Client: The target is the FAD-binding FR-type domain of the ferredoxin–NAD(P)+ reductase component of the Pseudomonas putida naphthalene 1,2-dioxygenase system.

Target sequence: ARIIKGTVVAVESPTHDIRRLRVRLSKPFEFSPGQYATLQFSPEHARPYSMAGLPDDQEMEFHIRKVPGGRVTEYVFEHVREGTSIKLSGPLGTAYLR

Starting antibody Fv: VH: QVQLVQSGAEVKKPGASVKVSCKGSGYTFTRHAMHWVRQAPGQRLEWIGEIGTYNGYAKYNQKFKGRVTLTVDISASTAYMELSSLRSEDTAVYYCARENDQETLDIWGQGTLVTVSS VL: DVVMTQSPLSLPVTPGEPASISCRSSQSLLSFHGYNFLNWYLQKPGQSPQLLIYGGSNRDSGVPDRFSGSGSGTDFTLKISRVEAEDVGVYYCMQNLFFPDTFGQGTKVEIK

In silico complex, binder last:
């Protein structure tokens, strides 16, 4: 899997337990519908997330649901903001209809 | 062959600006981010920033916040670094460097000496 | 910023002898994939830096196998099994896990 640098350019909270992150990548990242990427928010905080809101290739969108006691999602809610650098690896998973 | 060719040496006075160009050839320009790194005489290498060549999104070392601007001209396969409000401490060789798929800087330009003196 | 500390800063060597350069990071460079975001560059006299090792231990294409990288986390080593005259220059380690990217001080390798 490729490892690609990204920067969080927007953080939105459509609900109290969901963060919507928009991430701008340093270079193009190819994937198929139904695939995931693993987002590393720090060296110790990484999880796979489905890729959403993607069609124009300028930003990727990820939806992070807070899990009570969840180490990674609590880190995201507390520490991830505009300007946060992340690492993204993938694509992961198999798309149907290939 | 893959190479990065930079513009020539510059001599500037304090308070001026300098714009260094870096033309990539032999590869698909938009598939590789461009980084800028400088080296003052006798000093270590210092990372200035990077720019996504396909989207123009730049990210800067906070040390240079407000004084550096990175841009790209995709049609010319050329990246630019502009550094404003020059000081004598900005005297250095400025390098562009291409990021590969492993996020490492695998191809470097020849360097551009920028000298800032009164 | 993550501080990268190299030792020694000056390394005179006899041709044909081994050389070893240490690099220590103020924070672990090991990612969740088991990948170390530590790279080694050589800057020969009068030249631009060139990539030698990426990911702690992977030689870049065209780099002779007398160069090897090892270590993980915070402590890394570059070894040259048999130094040749063309290996003189300044060696830099560099981390690219944490913003901003940072370099070590450099280790100047010279023939004595």

Consultant: Every structure and binding outcome here is computed, not measured.

Client: Numbering sequentially along each chain, what does heavy E103Y + light F98I do?

Consultant: It is predicted to impair binding, so the starting design remains the template. An acid in CDR-H3 becomes aromatic, and an aromatic residue in CDR-L3 becomes aliphatic. Neither design has a reliable placement on the target, so contacts cannot explain the result.

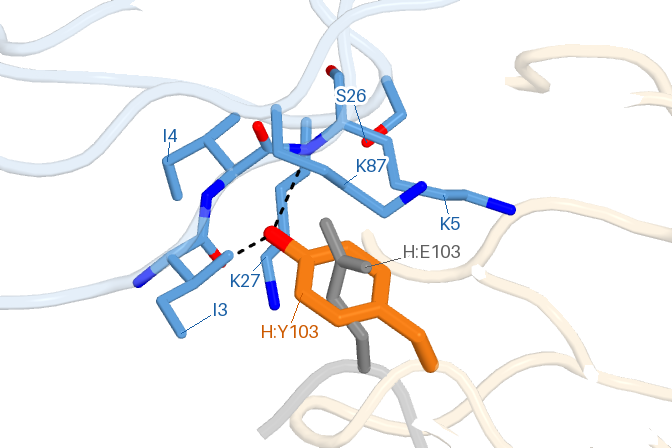
Heavy E103Y, with the old side chain gray, the new one orange, and target residues including Ile3, Lys5 and Lys87 blue. Dashes in these pictures mark polar contacts in a single prediction; the description keeps to bonds found in a majority of the models.

Client: And heavy E103W alone?

Consultant: Predicted binding is again impaired. Tryptophan removes the negative charge and adds a bulky ring, but with both poses uncertain, I cannot say which matters.

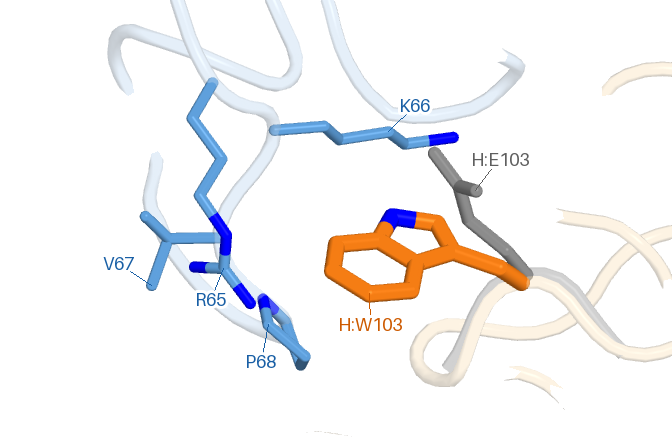
Heavy E103W with target Arg65, Lys66, Val67 and Pro68, the old binder laid onto the new pose.

Client: What about heavy N55S + light S31A?

Consultant: The modelled interface deteriorates. The pair shortens a polar side chain in CDR-H2 and removes a hydroxyl from CDR-L1. There is no dependable pose to interpret, and the two effects cannot be separated.

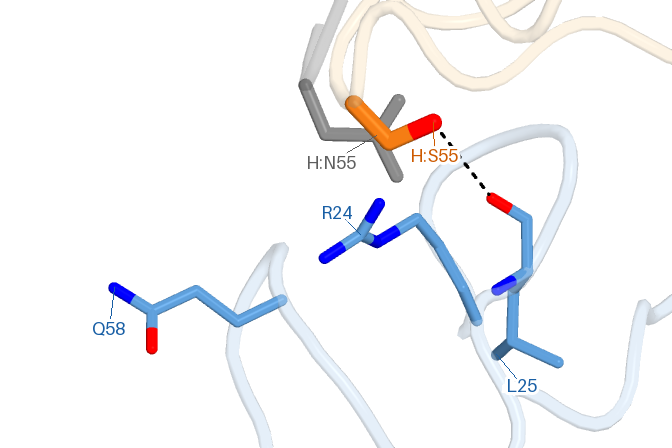
Heavy N55S with target Arg24, Leu25 and Gln58.

Client: How does heavy E50Q fare?

Consultant: It is predicted to impair binding. Glutamine keeps roughly the shape of this CDR-H2 glutamate without its charge. That suggests the charge is useful, although the placement is too uncertain to name a partner.

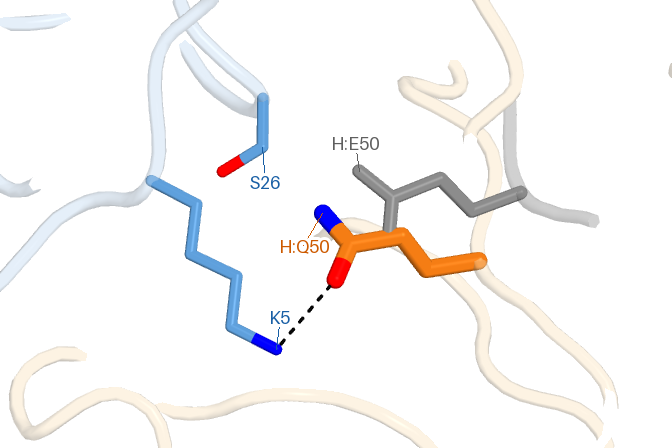
Heavy E50Q with target Lys5 and Ser26.

Client: What happens with heavy K59R + light F37V?

Consultant: With this pair, the modelled interface deteriorates. CDR-H2 keeps a positive charge on a broader group, while CDR-L1 trades a ring for a small branched side chain. The Fv has no settled pose, so the cause stays open.

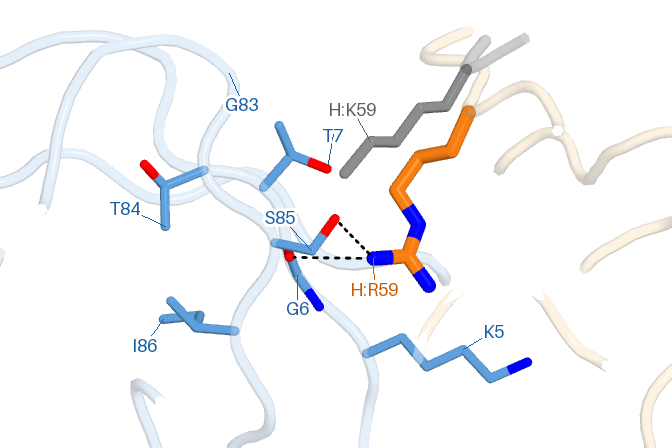
Heavy K59R with target residues including Thr7, Gly83 and Ser85.

Client: And the charge reversal heavy R31D?

Consultant: This CDR-H1 substitution is predicted to impair binding, with no trustworthy contacts to show why. The starting design is still the template.

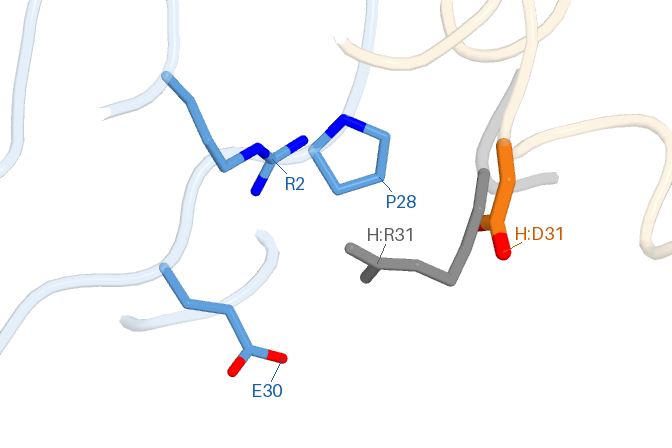
Heavy R31D with target Arg2, Pro28 and Glu30.

Client: What does heavy E103D do?

Consultant: It is predicted to improve binding greatly, and this variant becomes the template. Where the glutamate version had no reliable pose, heavy Asp103 rests against target Ile3 and Lys5 and forms salt bridges with target Lys5 and Lys87, all strand residues.

Aspartate carries the same charge on a side chain one methylene shorter. My inference is that these lysines favor an acid held close to the CDR-H3 backbone. That would fit the poorer showing of the longer glutamate and of the variants with uncharged, bulky tryptophan or tyrosine.

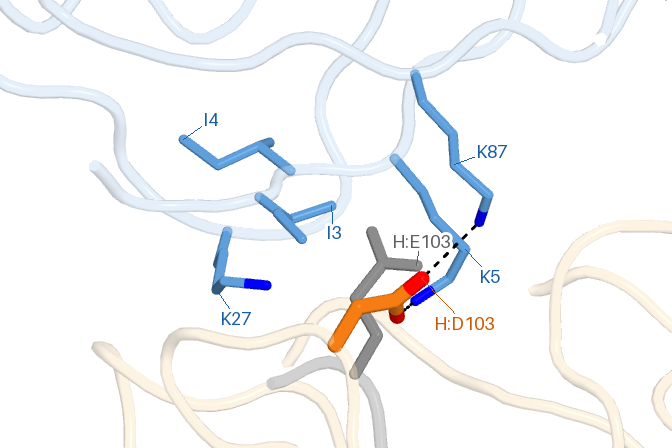
Heavy E103D with target residues including Ile3, Lys5 and Lys87.

Client: On that template, what about heavy E99T + light F99E?

Consultant: The modelled interface improves, and both substitutions are carried forward. Heavy Glu99 in CDR-H3 formed salt bridges with target Lys5 and Lys27, whereas threonine only hydrogen-bonds to Lys27. In CDR-L3, light Phe99 had no persistent contact, but the new glutamate pairs with target Lys5 and hydrogen-bonds to target Ser85.

Meanwhile, heavy Asp103 lets go of target Lys5, and heavy Arg31 is no longer close to the like charge of target Arg2. In effect, the light chain takes over a lysine from CDR-H3. That may distribute the acids better, but neither substitution can be credited alone.

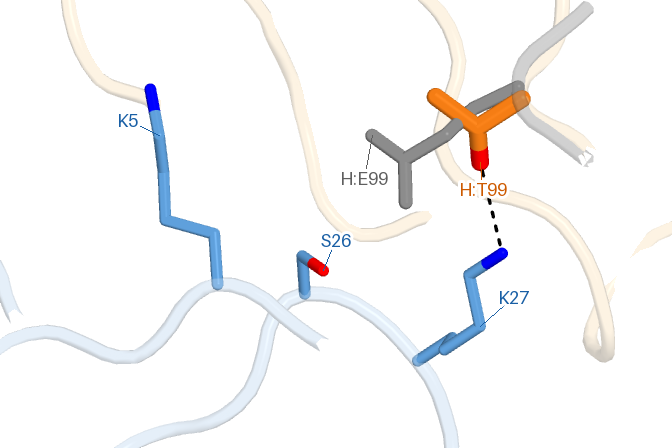
Heavy E99T with target Lys5, Ser26 and Lys27.

Client: How about heavy Q102S?

Consultant: Predicted binding is about the same, so the template keeps glutamine. Either residue at this CDR-H3 position hydrogen-bonds to the backbone of target Ala1, which may be why the shorter one is tolerated. Heavy Asp101 stops leaning on target Arg2, at no evident net cost.

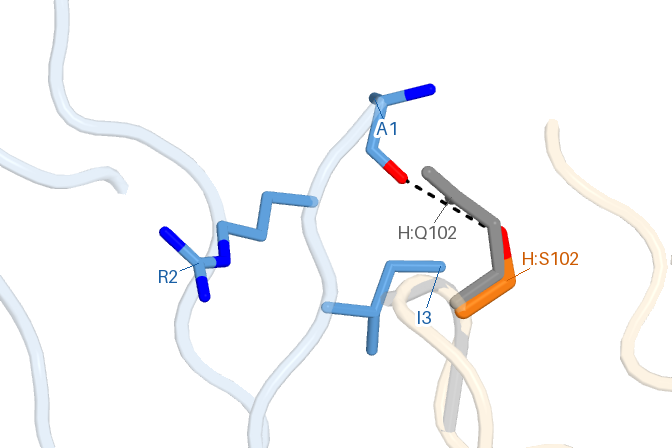
Heavy Q102S with target Ala1, Arg2 and Ile3.

Client: What is the prediction for light S31Q?

Consultant: The modelled interface deteriorates. Like serine, glutamine hydrogen-bonds to target Gln40, and it also presses against that residue. However, neighboring light Phe32 loses contact with target Ala46, and heavy Arg31 again approaches target Arg2. The longer side chain may gain its own contact at the expense of how CDR-L1 sits.

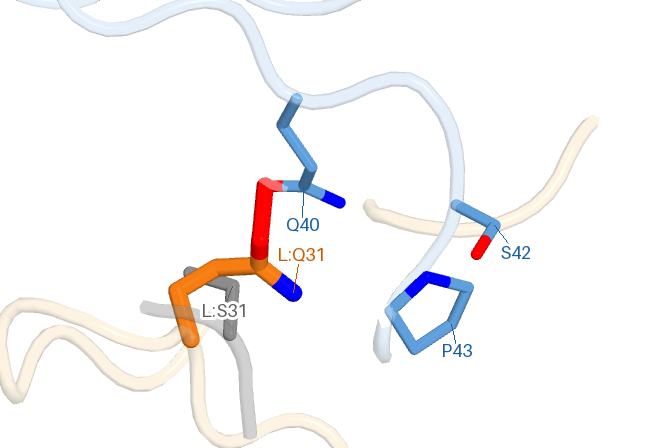
Light S31Q with target Gln40, Ser42 and Pro43.

Client: And heavy T99D?

Consultant: It leaves predicted binding essentially unchanged, and threonine stays. The hydrogen bond to target Lys27 gives way to packing and a salt bridge. Light Ser31 gains a hydrogen bond to the backbone of target Pro43, and light Leu97 meets target Lys87. Against that, heavy Arg31 nears target Arg2 and light Phe32 leaves target Ala46, so gains and losses may cancel.

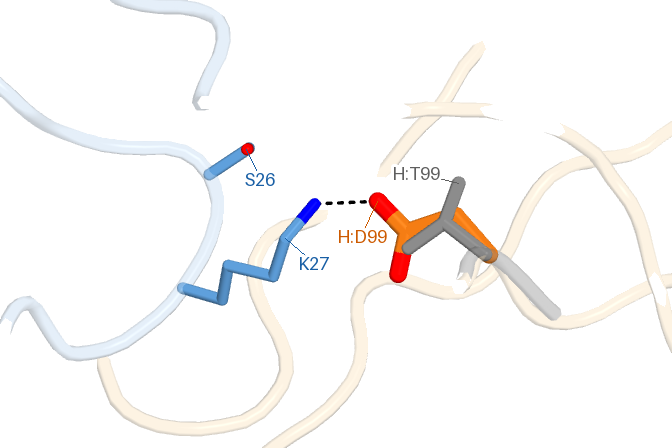
Heavy T99D with target Ser26 and Lys27.

Client: What comes of light S31G?

Consultant: It is predicted to improve binding, and it joins the template. Serine's hydrogen bond to target Gln40 disappears, and glycine only grazes target Gln40 and Pro43. Next door, though, light Phe32 gains packing against target Ile3, Lys87 and Leu88.

Glycine's small size and backbone freedom probably let that ring settle onto the strands, where aliphatic side chains and the hydrocarbon stem of a lysine suit it. This reading also fits the setback with the larger glutamine.

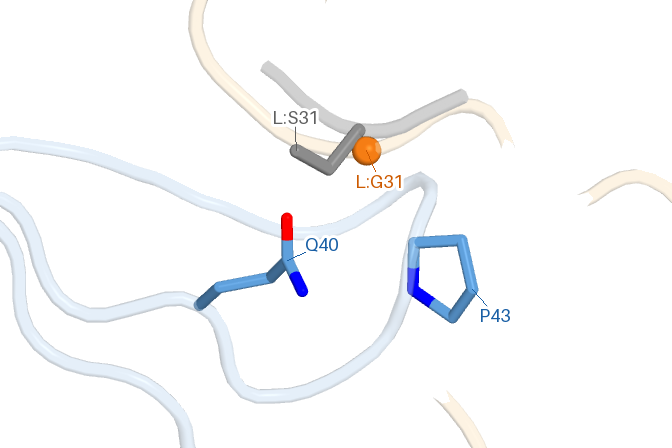
Light S31G with target Gln40 and Pro43.

Client: What about heavy Y54G?

Consultant: The modelled interface holds about level, and the template keeps tyrosine. That CDR-H2 residue lies against the target's Ser26, Lys27 and Pro28 loop and hydrogen-bonds to the backbones of target Leu25 and Gln58. Glycine merely brushes Gln58.

Target Lys27 also exchanges its hydrogen bond with heavy Thr99 for a salt bridge with heavy Asp101. This might compensate, but the contacts do not fully explain why losing the ring costs so little.

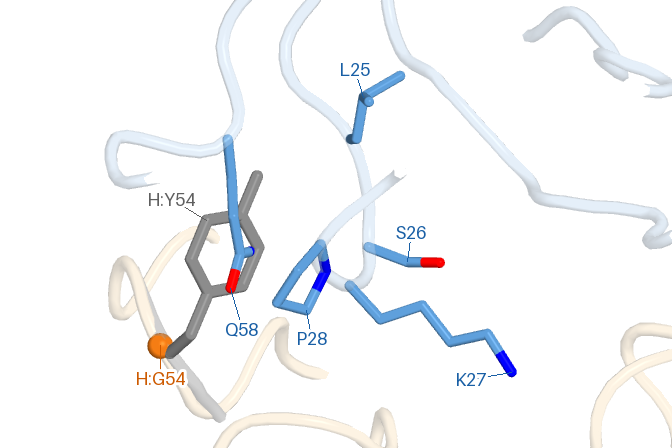
Heavy Y54G with target Leu25, Ser26, Lys27, Pro28 and Gln58.

Client: How does heavy R31S compare?

Consultant: There is no appreciable change in predicted binding, so arginine stays. It forms a salt bridge with target Glu30 but sits near the positive charge of target Arg2. Serine has neither interaction and only skims target Lys27 and Pro28. Removing an attraction and a repulsion together plausibly evens out.

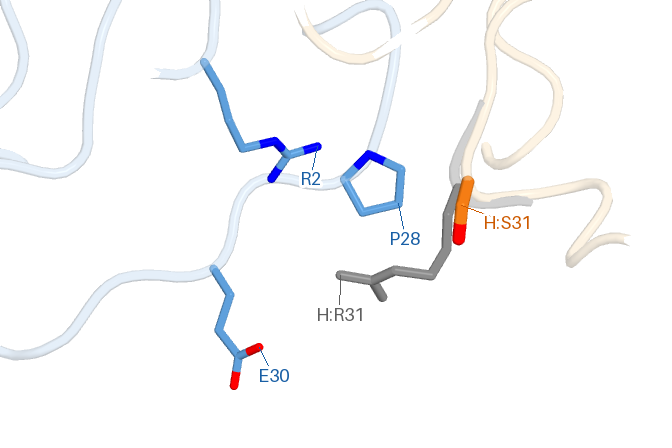
Heavy R31S with target Arg2, Pro28 and Glu30.

Client: And heavy T99V?

Consultant: Predicted binding stays much the same, as does the choice of template. Valine resembles threonine in shape but lacks the hydroxyl that bonds to target Lys27, and it makes no lasting target contact. That lysine also loses its bond to the heavy Asn100 backbone, engaging heavy Asp101 and the heavy Arg31 backbone instead. Target Ser26 loses packing from heavy Tyr54 but gains a backbone-to-backbone hydrogen bond with heavy Ala33. This target loop seems able to find alternative partners.

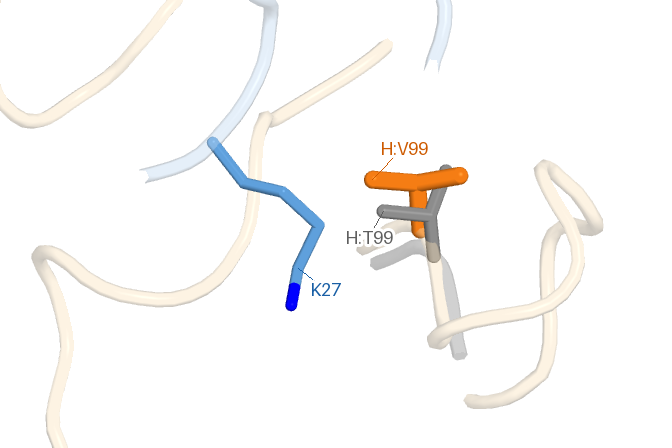
Heavy T99V with target Lys27.

Client: What does heavy Y54S + light G31Q do?

Consultant: The modelled interface deteriorates sharply, and neither substitution is kept. Heavy Ser54 hydrogen-bonds to target Gln58 but lacks tyrosine's contacts from target Leu25 through Pro28. Light Gln31 hydrogen-bonds to target Gln40 and lies against Gln40 and Pro43, which glycine hardly reached.

Its neighbors lose out: light Phe32 gives up its backbone hydrogen bond to target Gln40, and light His33 loses both packing on target Thr38 and a hydrogen bond to target Ser89. Since glycine was tolerated at heavy 54 and glutamine was already unfavorable at light 31, I suspect a displaced CDR-L1, though this variant does not isolate it.

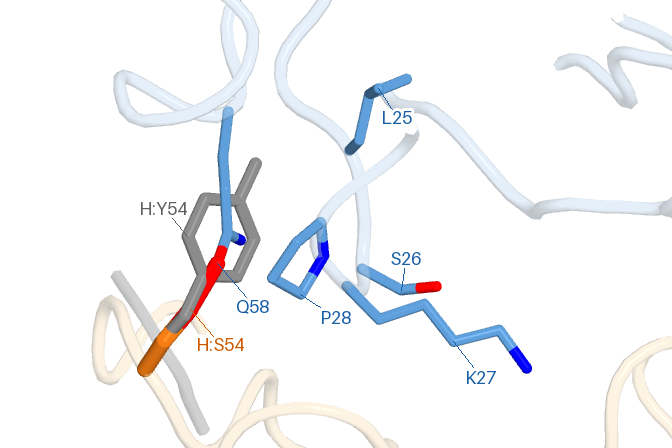
Heavy Y54S with target Leu25, Ser26, Lys27, Pro28 and Gln58.

Client: Which design ranks best overall?

Consultant: The template carrying heavy E99T + heavy E103D + light S31G + light F99E. It is predicted to bind far better than the starting design, and its interface is modelled with confidence.

Its sequence: VH: QVQLVQSGAEVKKPGASVKVSCKGSGYTFTRHAMHWVRQAPGQRLEWIGEIGTYNGYAKYNQKFKGRVTLTVDISASTAYMELSSLRSEDTAVYYCARTNDQDTLDIWGQGTLVTVSS VL: DVVMTQSPLSLPVTPGEPASISCRSSQSLLGFHGYNFLNWYLQKPGQSPQLLIYGGSNRDSGVPDRFSGSGSGTDFTLKISRVEAEDVGVYYCMQNLFEPDTFGQGTKVEIK

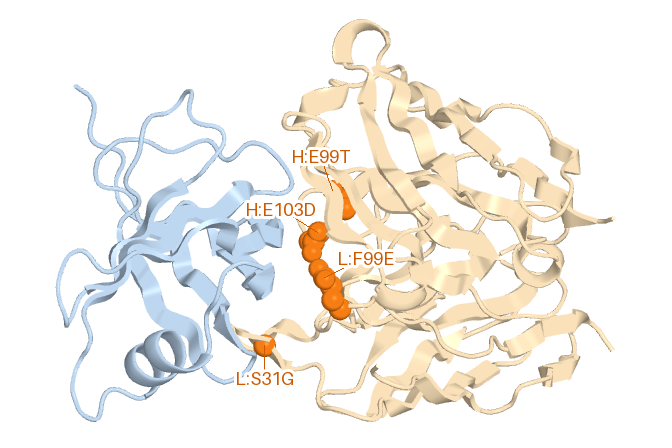
The whole final complex, with the target pale blue, the binder pale orange and side chains that differ from the start as orange spheres.

Client: So what does this target want from a binder?

Consultant: The predictions favor well-placed acids facing its strand lysines. The clearest preference is a short aspartate at heavy 103, which pairs with target Lys87 while its backbone, like that of heavy Asp101, hydrogen-bonds to the backbone of target Ile3. Heavy Glu50 and light Glu99 share target Lys5, though the latter was only assessed alongside another substitution.

They also favor close aromatic packing from CDR-L1. With glycine at light 31, light Phe32 spreads across target Ile3, Thr38, Gln40 and Lys87 through Ser89, supported by light His33, Tyr35 and Phe37.

Other positions look more permissive: heavy 31 and 102 each accept serine, heavy 54 accepts glycine, and heavy 99 takes threonine, aspartate or valine. The predictions argue against a longer acid or a large ring at heavy 103, neutralizing heavy Glu50, and glutamine at light 31, whose added contacts come with losses for its neighbors.